The target was a bacterial Nudix hydrolase domain-containing protein, or possibly one domain of it. Its site comprised a helix rich in charged side chains, the neighbouring strands and nearby loops, with several isoleucines providing hydrophobic patches among the charges.

Target sequence: MVPISIKGIVFEDHKVWLRKNERKEWELPGGKLDIGEQPEEAVIRELREELGFDVSVIDIVQSHLYTINHPLTQESNVLVVSYLCNLIDKIGEFEVEGEAGKAEFNSFLISNISELNMPQFYKEGIIKAYNINQRLIKKLV

The binder was a nanobody (VHH) of 113 residues, starting from this sequence: EVQLVESGGGVVQPGGSLRLSCVASRIGSLSGPMAWYRQTPGNQRDWLATIYSTGKIDYADSVKGRFTVSRDNAKNTVYLQMNSLRPEDTALYYCRDAIHNYWGQGTLVTVSS

All structures and binding changes were predicted by computer, not measured in the lab. Numbering ran sequentially along each chain, without an antibody scheme.

In the starting model, the binder's CDR1 and CDR2 loops faced the helix, while CDR3 reached from the helix to the strands. From the framework, Y37 hydrogen-bonded to target D54, and W47 lay against target R48 and I91.

The first design, P33L+Y52R+R96Y, was predicted to render the binder far less potent at binding than the start. Binder P33 and Y52 had rested against target E41, with Y52 also touching target R45. Binder R96 had formed a salt bridge with target D54, hydrogen-bonded to the backbone of V55 and touched I88. The variant could not be placed reliably on the target, so its contacts were unknown, and no single substitution could be blamed.

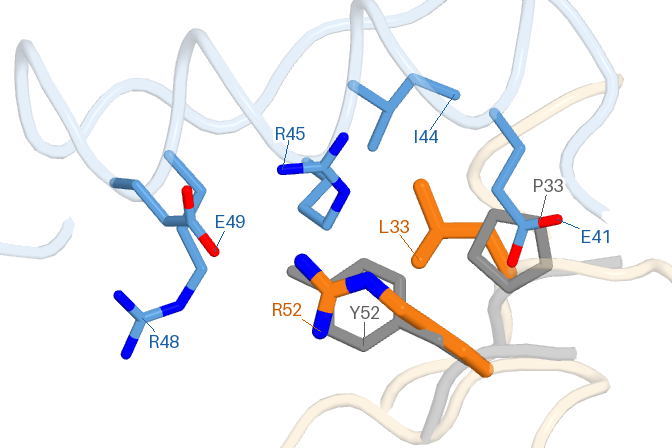
Y52R and P33L laid onto the earlier pose, with old side chains gray, new ones orange and target residues, including E41 and R45, blue. The close-ups each come from a single predicted structure, whose polar contacts are dashed; the text counts only contacts that most of the models share.

The computed effect of I99G+N101M on binding, judged against the start, was a large reduction. Binder I99 had covered target E40 and I44 while its backbone bonded to that of V57, and binder N101 had leaned on target S56 and I88. No dependable pose emerged. Glycine removed a side chain and may have loosened CDR3, although methionine could also have contributed.

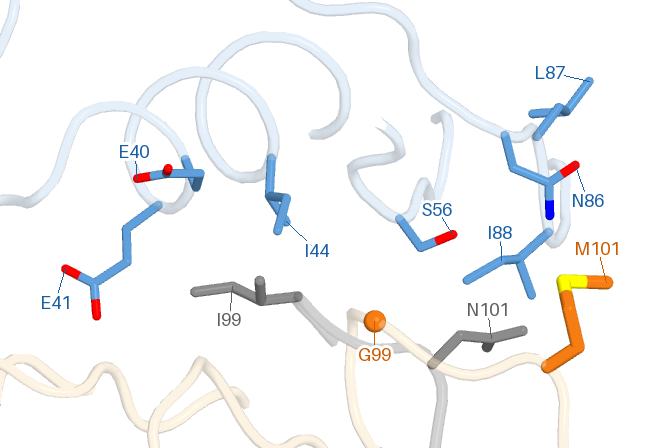
I99G and N101M near target E40, I44, S56 and I88.

The Y52S+D58F variant was compared with the start, and its predicted binding was far worse. Serine removed the ring that had lain across target E41 and R45, and phenylalanine removed the carboxylate paired with target R48. The pose was uncertain, but giving up both packing and charge pairing along the helix was a plausible cause.

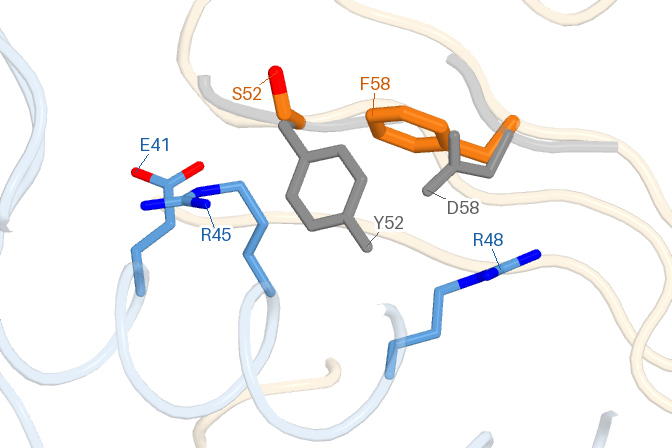
D58F and Y52S laid onto the earlier pose beside target E41, R45 and R48.

With S53E+Y59W+R96Q, modelled engagement with the target faded relative to the start. Binder S53 had hydrogen-bonded to target E41 through both backbone and side chain, whereas binder Y59 had no lasting contact. The new contacts could not be established. Glutamate at position 53 may have repelled target E41, and glutamine at position 96 lacked the charge for a salt bridge with target D54.

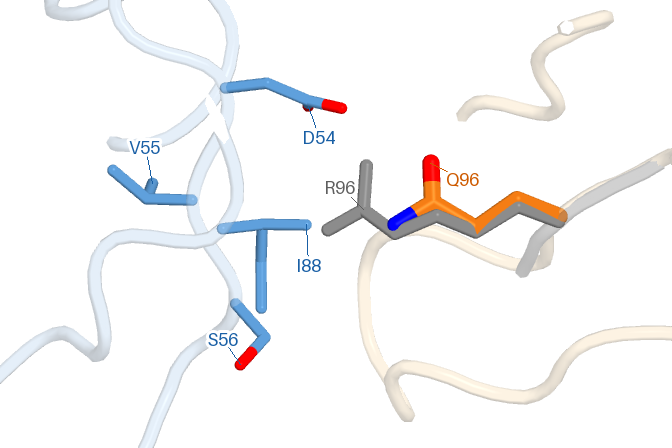
R96Q laid onto the earlier pose beside target D54, V55, S56 and I88.

P33R was expected to make the binder less potent at binding than the start. This CDR1 proline had sat against target E41, and the arginine variant had no reliable pose. A positive charge near a glutamate was therefore not enough, perhaps because the position needed proline's compact, rigid shape.

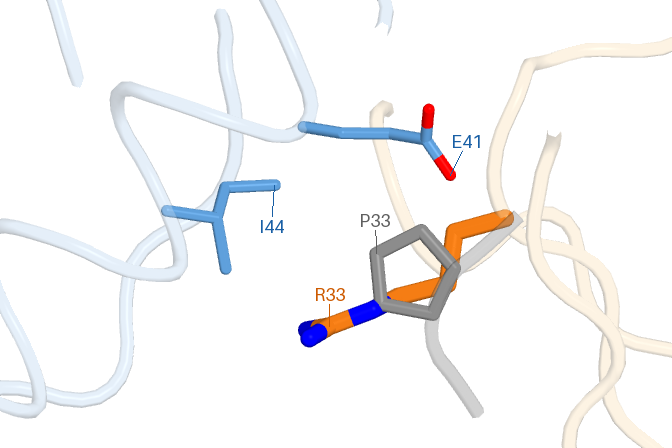
P33R beside target E41 and I44.

The predicted effect of T54H+K56N+Y59I, again judged against the start, was a reduction in binding. Binder T54 had only grazed target I35 and E41, and Y59 had no steady partner, but K56 had formed a salt bridge with target E49. Losing that pair was one possible explanation, though three simultaneous substitutions and an uncertain pose left the matter open.

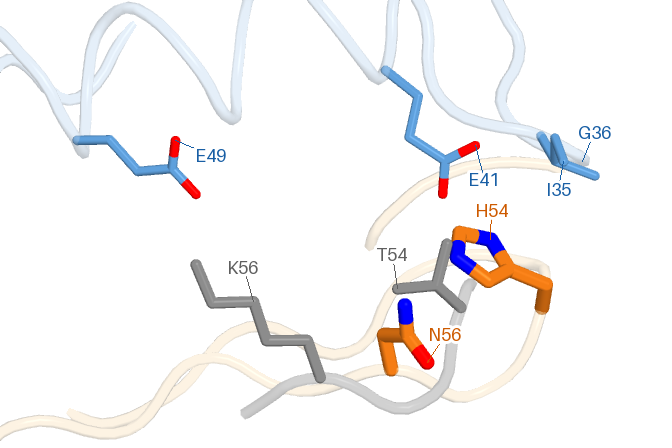
T54H and K56N near target I35, G36, E41 and E49.

R96L was assessed against the start, and its computed binding was far worse. Leucine could reproduce neither arginine's salt bridge with target D54 nor its hydrogen bond to the V55 backbone, and no trustworthy pose remained. This lone substitution suggested that the starting design depended on those polar links to the strand.

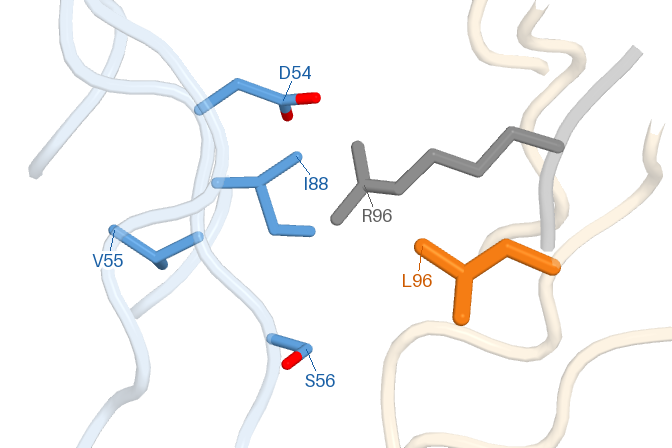
R96L beside target D54, V55, S56 and I88.

With S31N+I99T, predicted engagement intensified relative to the start. Binder S31 had lacked a steady contact, while N31 brushed target E41. At binder position 99, threonine gave up isoleucine's packing on target E40 and I44 but kept the backbone hydrogen bond with V57. Being branched like isoleucine, it may have preserved a backbone shape that glycine did not. The contacts did not explain the gain itself. Both substitutions were carried forward in the best design so far.

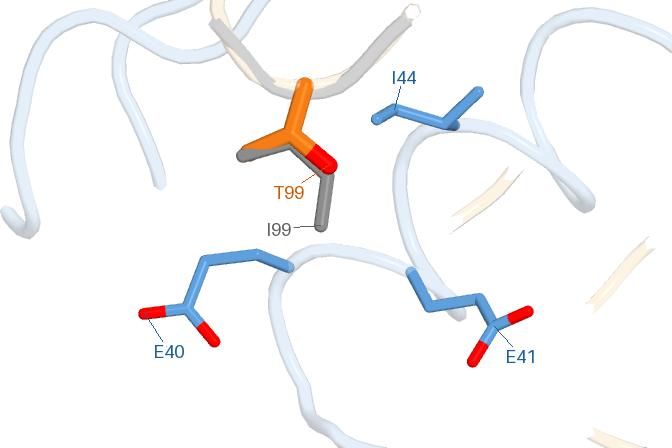
I99T beside target E40, E41 and I44.

T54H+R96F+A98Y was predicted to render the binder more potent at binding than the best design so far. Binder A98 had touched only target I44. Y98 spread across target I44, D54, V55, S56 and I88 and hydrogen-bonded to R48 and D54, linking helix and strands. Binder F96 retained the contact with target I88 but lost arginine's polar bonds, while H54 only skimmed target G36, E37 and E41.

Elsewhere, binder T50 gained a hydrogen bond to target R48, Y52 reached target I44, and K56 came near the like charge of target R45. Binder T99 lost its backbone bond to target V57, and N101 left target I88. Tyrosine may have taken over the job of bonding target D54, making arginine dispensable here, although no substitution was isolated. All three were kept.

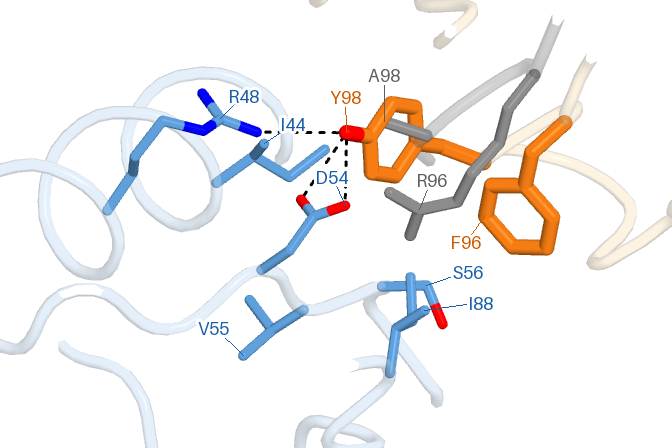
A98Y and R96F among target I44, R48, D54, V55, S56 and I88.

The modelled effect of Y52F+K56R+Y98A on binding, against this new best design, was a large reduction. Binder Y52 and Y98 had both hydrogen-bonded to target R48, and both hydroxyls were now gone, along with the broad ring contact at position 98. Arginine at position 56 kept a positive charge where lysine had approached target R45. No pose was dependable, but having neither R96 nor Y98 plausibly left CDR3 without an anchor on target D54.

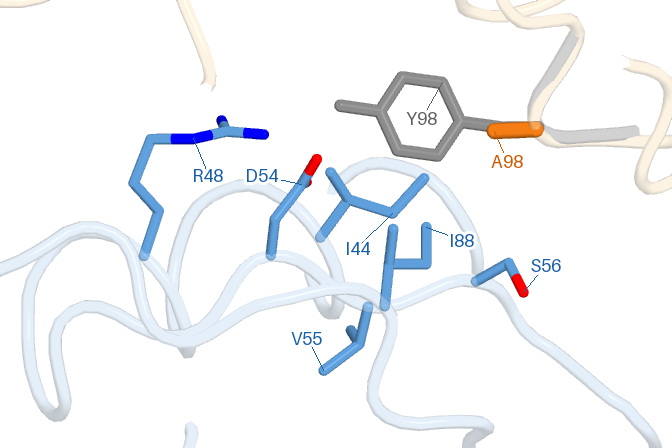
Y98A laid onto the earlier pose among target I44, R48, D54 and I88.

The D58I+F96L+Y98F variant was weighed against the best design so far, and its predicted binding was far worse. Isoleucine could not keep the salt bridge to target R48, leucine replaced the ring lying on target I88, and phenylalanine lacked the hydroxyl for bonding target R48 and D54. The binder's placement became uncertain. The result was consistent with a need for the polar network around R48, without showing which part mattered most.

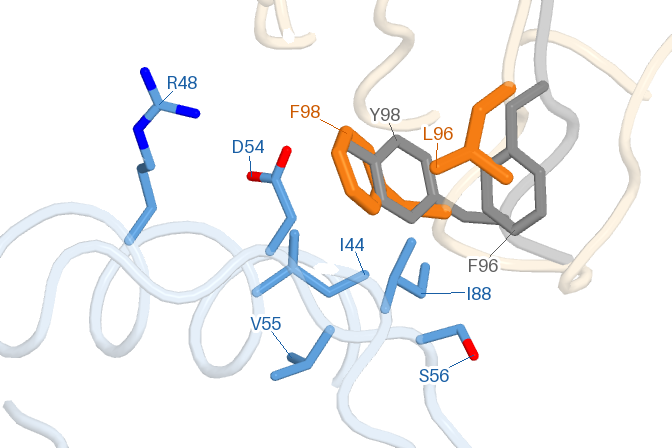
Y98F and F96L near target I44, R48, D54 and I88.

With I57T, computed engagement faded sharply compared with the best design so far. Neither isoleucine nor threonine at this binder position made steady contact with the target, so the contacts offered no explanation. The isoleucine may have supported the shape of CDR2 between K56 and D58.

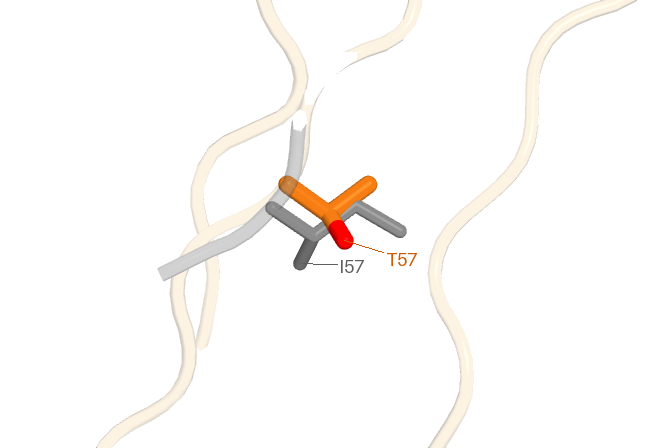
I57T in the binder, with no target residue close enough to be drawn.

P33A was predicted to leave the binder far less potent at binding than the best design so far. Proline had fitted against target E41 and I44. Alanine still touched E41 and added a backbone hydrogen bond to it, and binder F96 gained contact with target S56, but binder positions 33 and 52 both lost target I44. Since a larger and a smaller replacement had each fared worse, proline's particular shape or its restraint on the loop probably mattered.

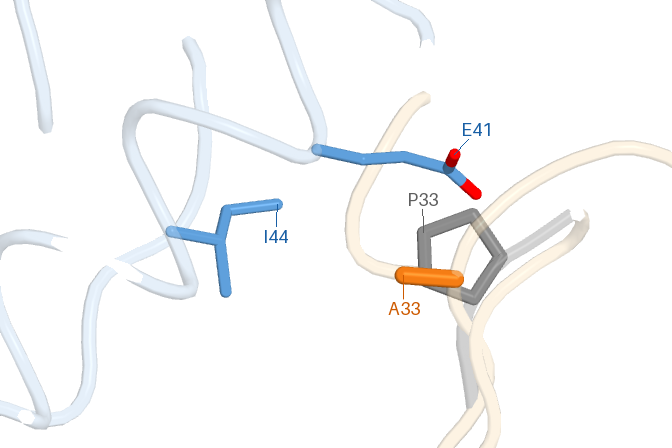
P33A beside target E41 and I44.

The computed effect of G32Y on binding, judged against the best design so far, was an improvement. Glycine had scarcely reached target E41, whereas tyrosine lay against target Q38 and E40, extending the interface at the start of the helix. CDR3 adjusted too: the backbone of Y98 and the side chain of N101 gained hydrogen bonds to the target V57 backbone, and F96 met target S56. Binder Y52 lost its packing on target I44, and Y98 its packing on target D54, though that hydrogen bond survived. The gain belonged to this single substitution and may have reflected both the added surface and the adjustment along the strand. G32Y was carried forward.

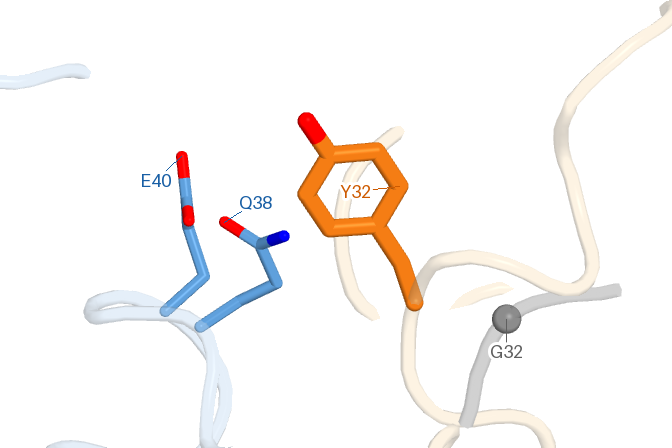
G32Y beside target Q38 and E40.

Y32L+S53L was compared with that updated design, and its predicted binding was far worse. Binder L32 lost the contacts with target Q38 and E40 and found no steady replacement. L53 kept the backbone bond to target E41 but exchanged serine's side-chain hydrogen bond for simple packing. New contacts appeared, from binder Y37 to target I88, H54 to target E41 and Y98 to target D54, yet evidently did not compensate. Leucine seemed a poor match for this polar patch at one or both positions.

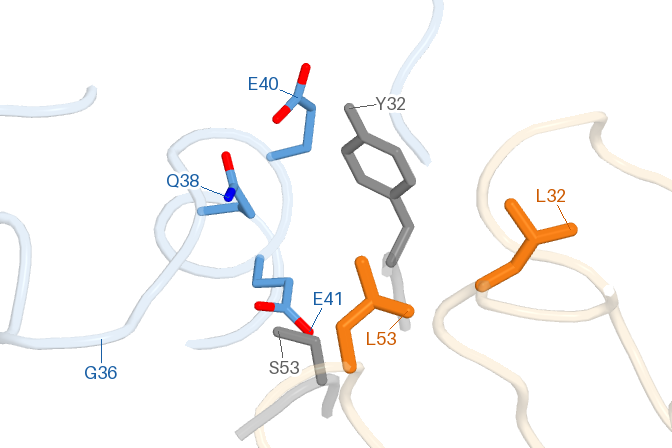
S53L and Y32L near target G36, Q38, E40 and E41.

With Y32N+Y52L+Y98V, modelled engagement fell steeply from the best design so far. The three binder tyrosines had covered much of the site: Y32 on target Q38 and E40, Y52 on E41, R45 and R48, and Y98 between helix and strands. The variant had no reliable pose. The smaller replacements probably could not supply the same reach, flat surface and hydrogen bonding, although their separate costs were unknown.

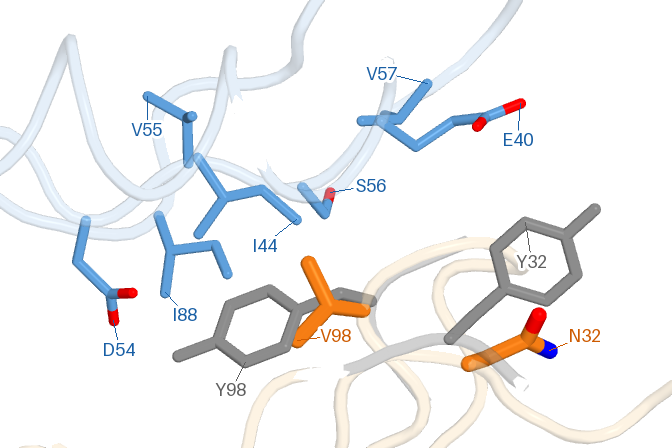
Y98V and Y32N laid onto the earlier pose near target E40, I44, D54, V57 and I88.

The best design overall was the one obtained on adding G32Y. It carried S31N+G32Y+T54H+R96F+A98Y+I99T, had a confidently modelled interface and was predicted to bind far better than the start.

Final sequence: EVQLVESGGGVVQPGGSLRLSCVASRIGSLNYPMAWYRQTPGNQRDWLATIYSHGKIDYADSVKGRFTVSRDNAKNTVYLQMNSLRPEDTALYYCFDYTHNYWGQGTLVTVSS

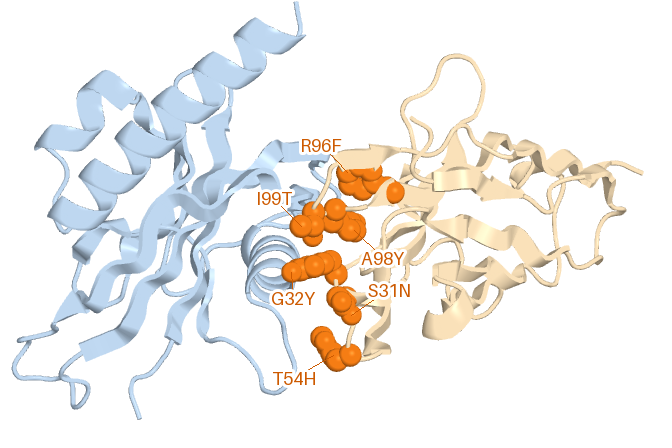
The whole final complex, with the target pale blue, the binder pale orange and side chains that differ from the start as orange spheres.

Taken together, the predictions favored aromatic side chains laid over this charged surface, with polar groups placed to meet its charges. Tyrosine at binder position 32, against target Q38 and E40, was the only gain traced to a single substitution. Tyrosine at 98 spanned target I44 and the strands while bonding R48 and D54, and phenylalanine at 96 covered target S56 and I88 beside it. Binder T50, Y52 and the acidic D58 completed the network around target R48, with framework W47 alongside and Y37 bonding target D54. Target E41 suited a compact proline at binder position 33 and a small hydrogen-bonding serine at 53. Binder K56 paired with target E49, H54 rested on target E37, and Y98 and N101 held the target V57 backbone.

The predictions disfavored replacing binder P33, putting threonine at binder position 57 despite its lack of target contact, and removing R96 without Y98 present to meet target D54. They also disfavored combinations that stripped away the interface tyrosines, removed the charge of binder K56 or D58, or put an acidic or bulky hydrophobic side chain at position 53.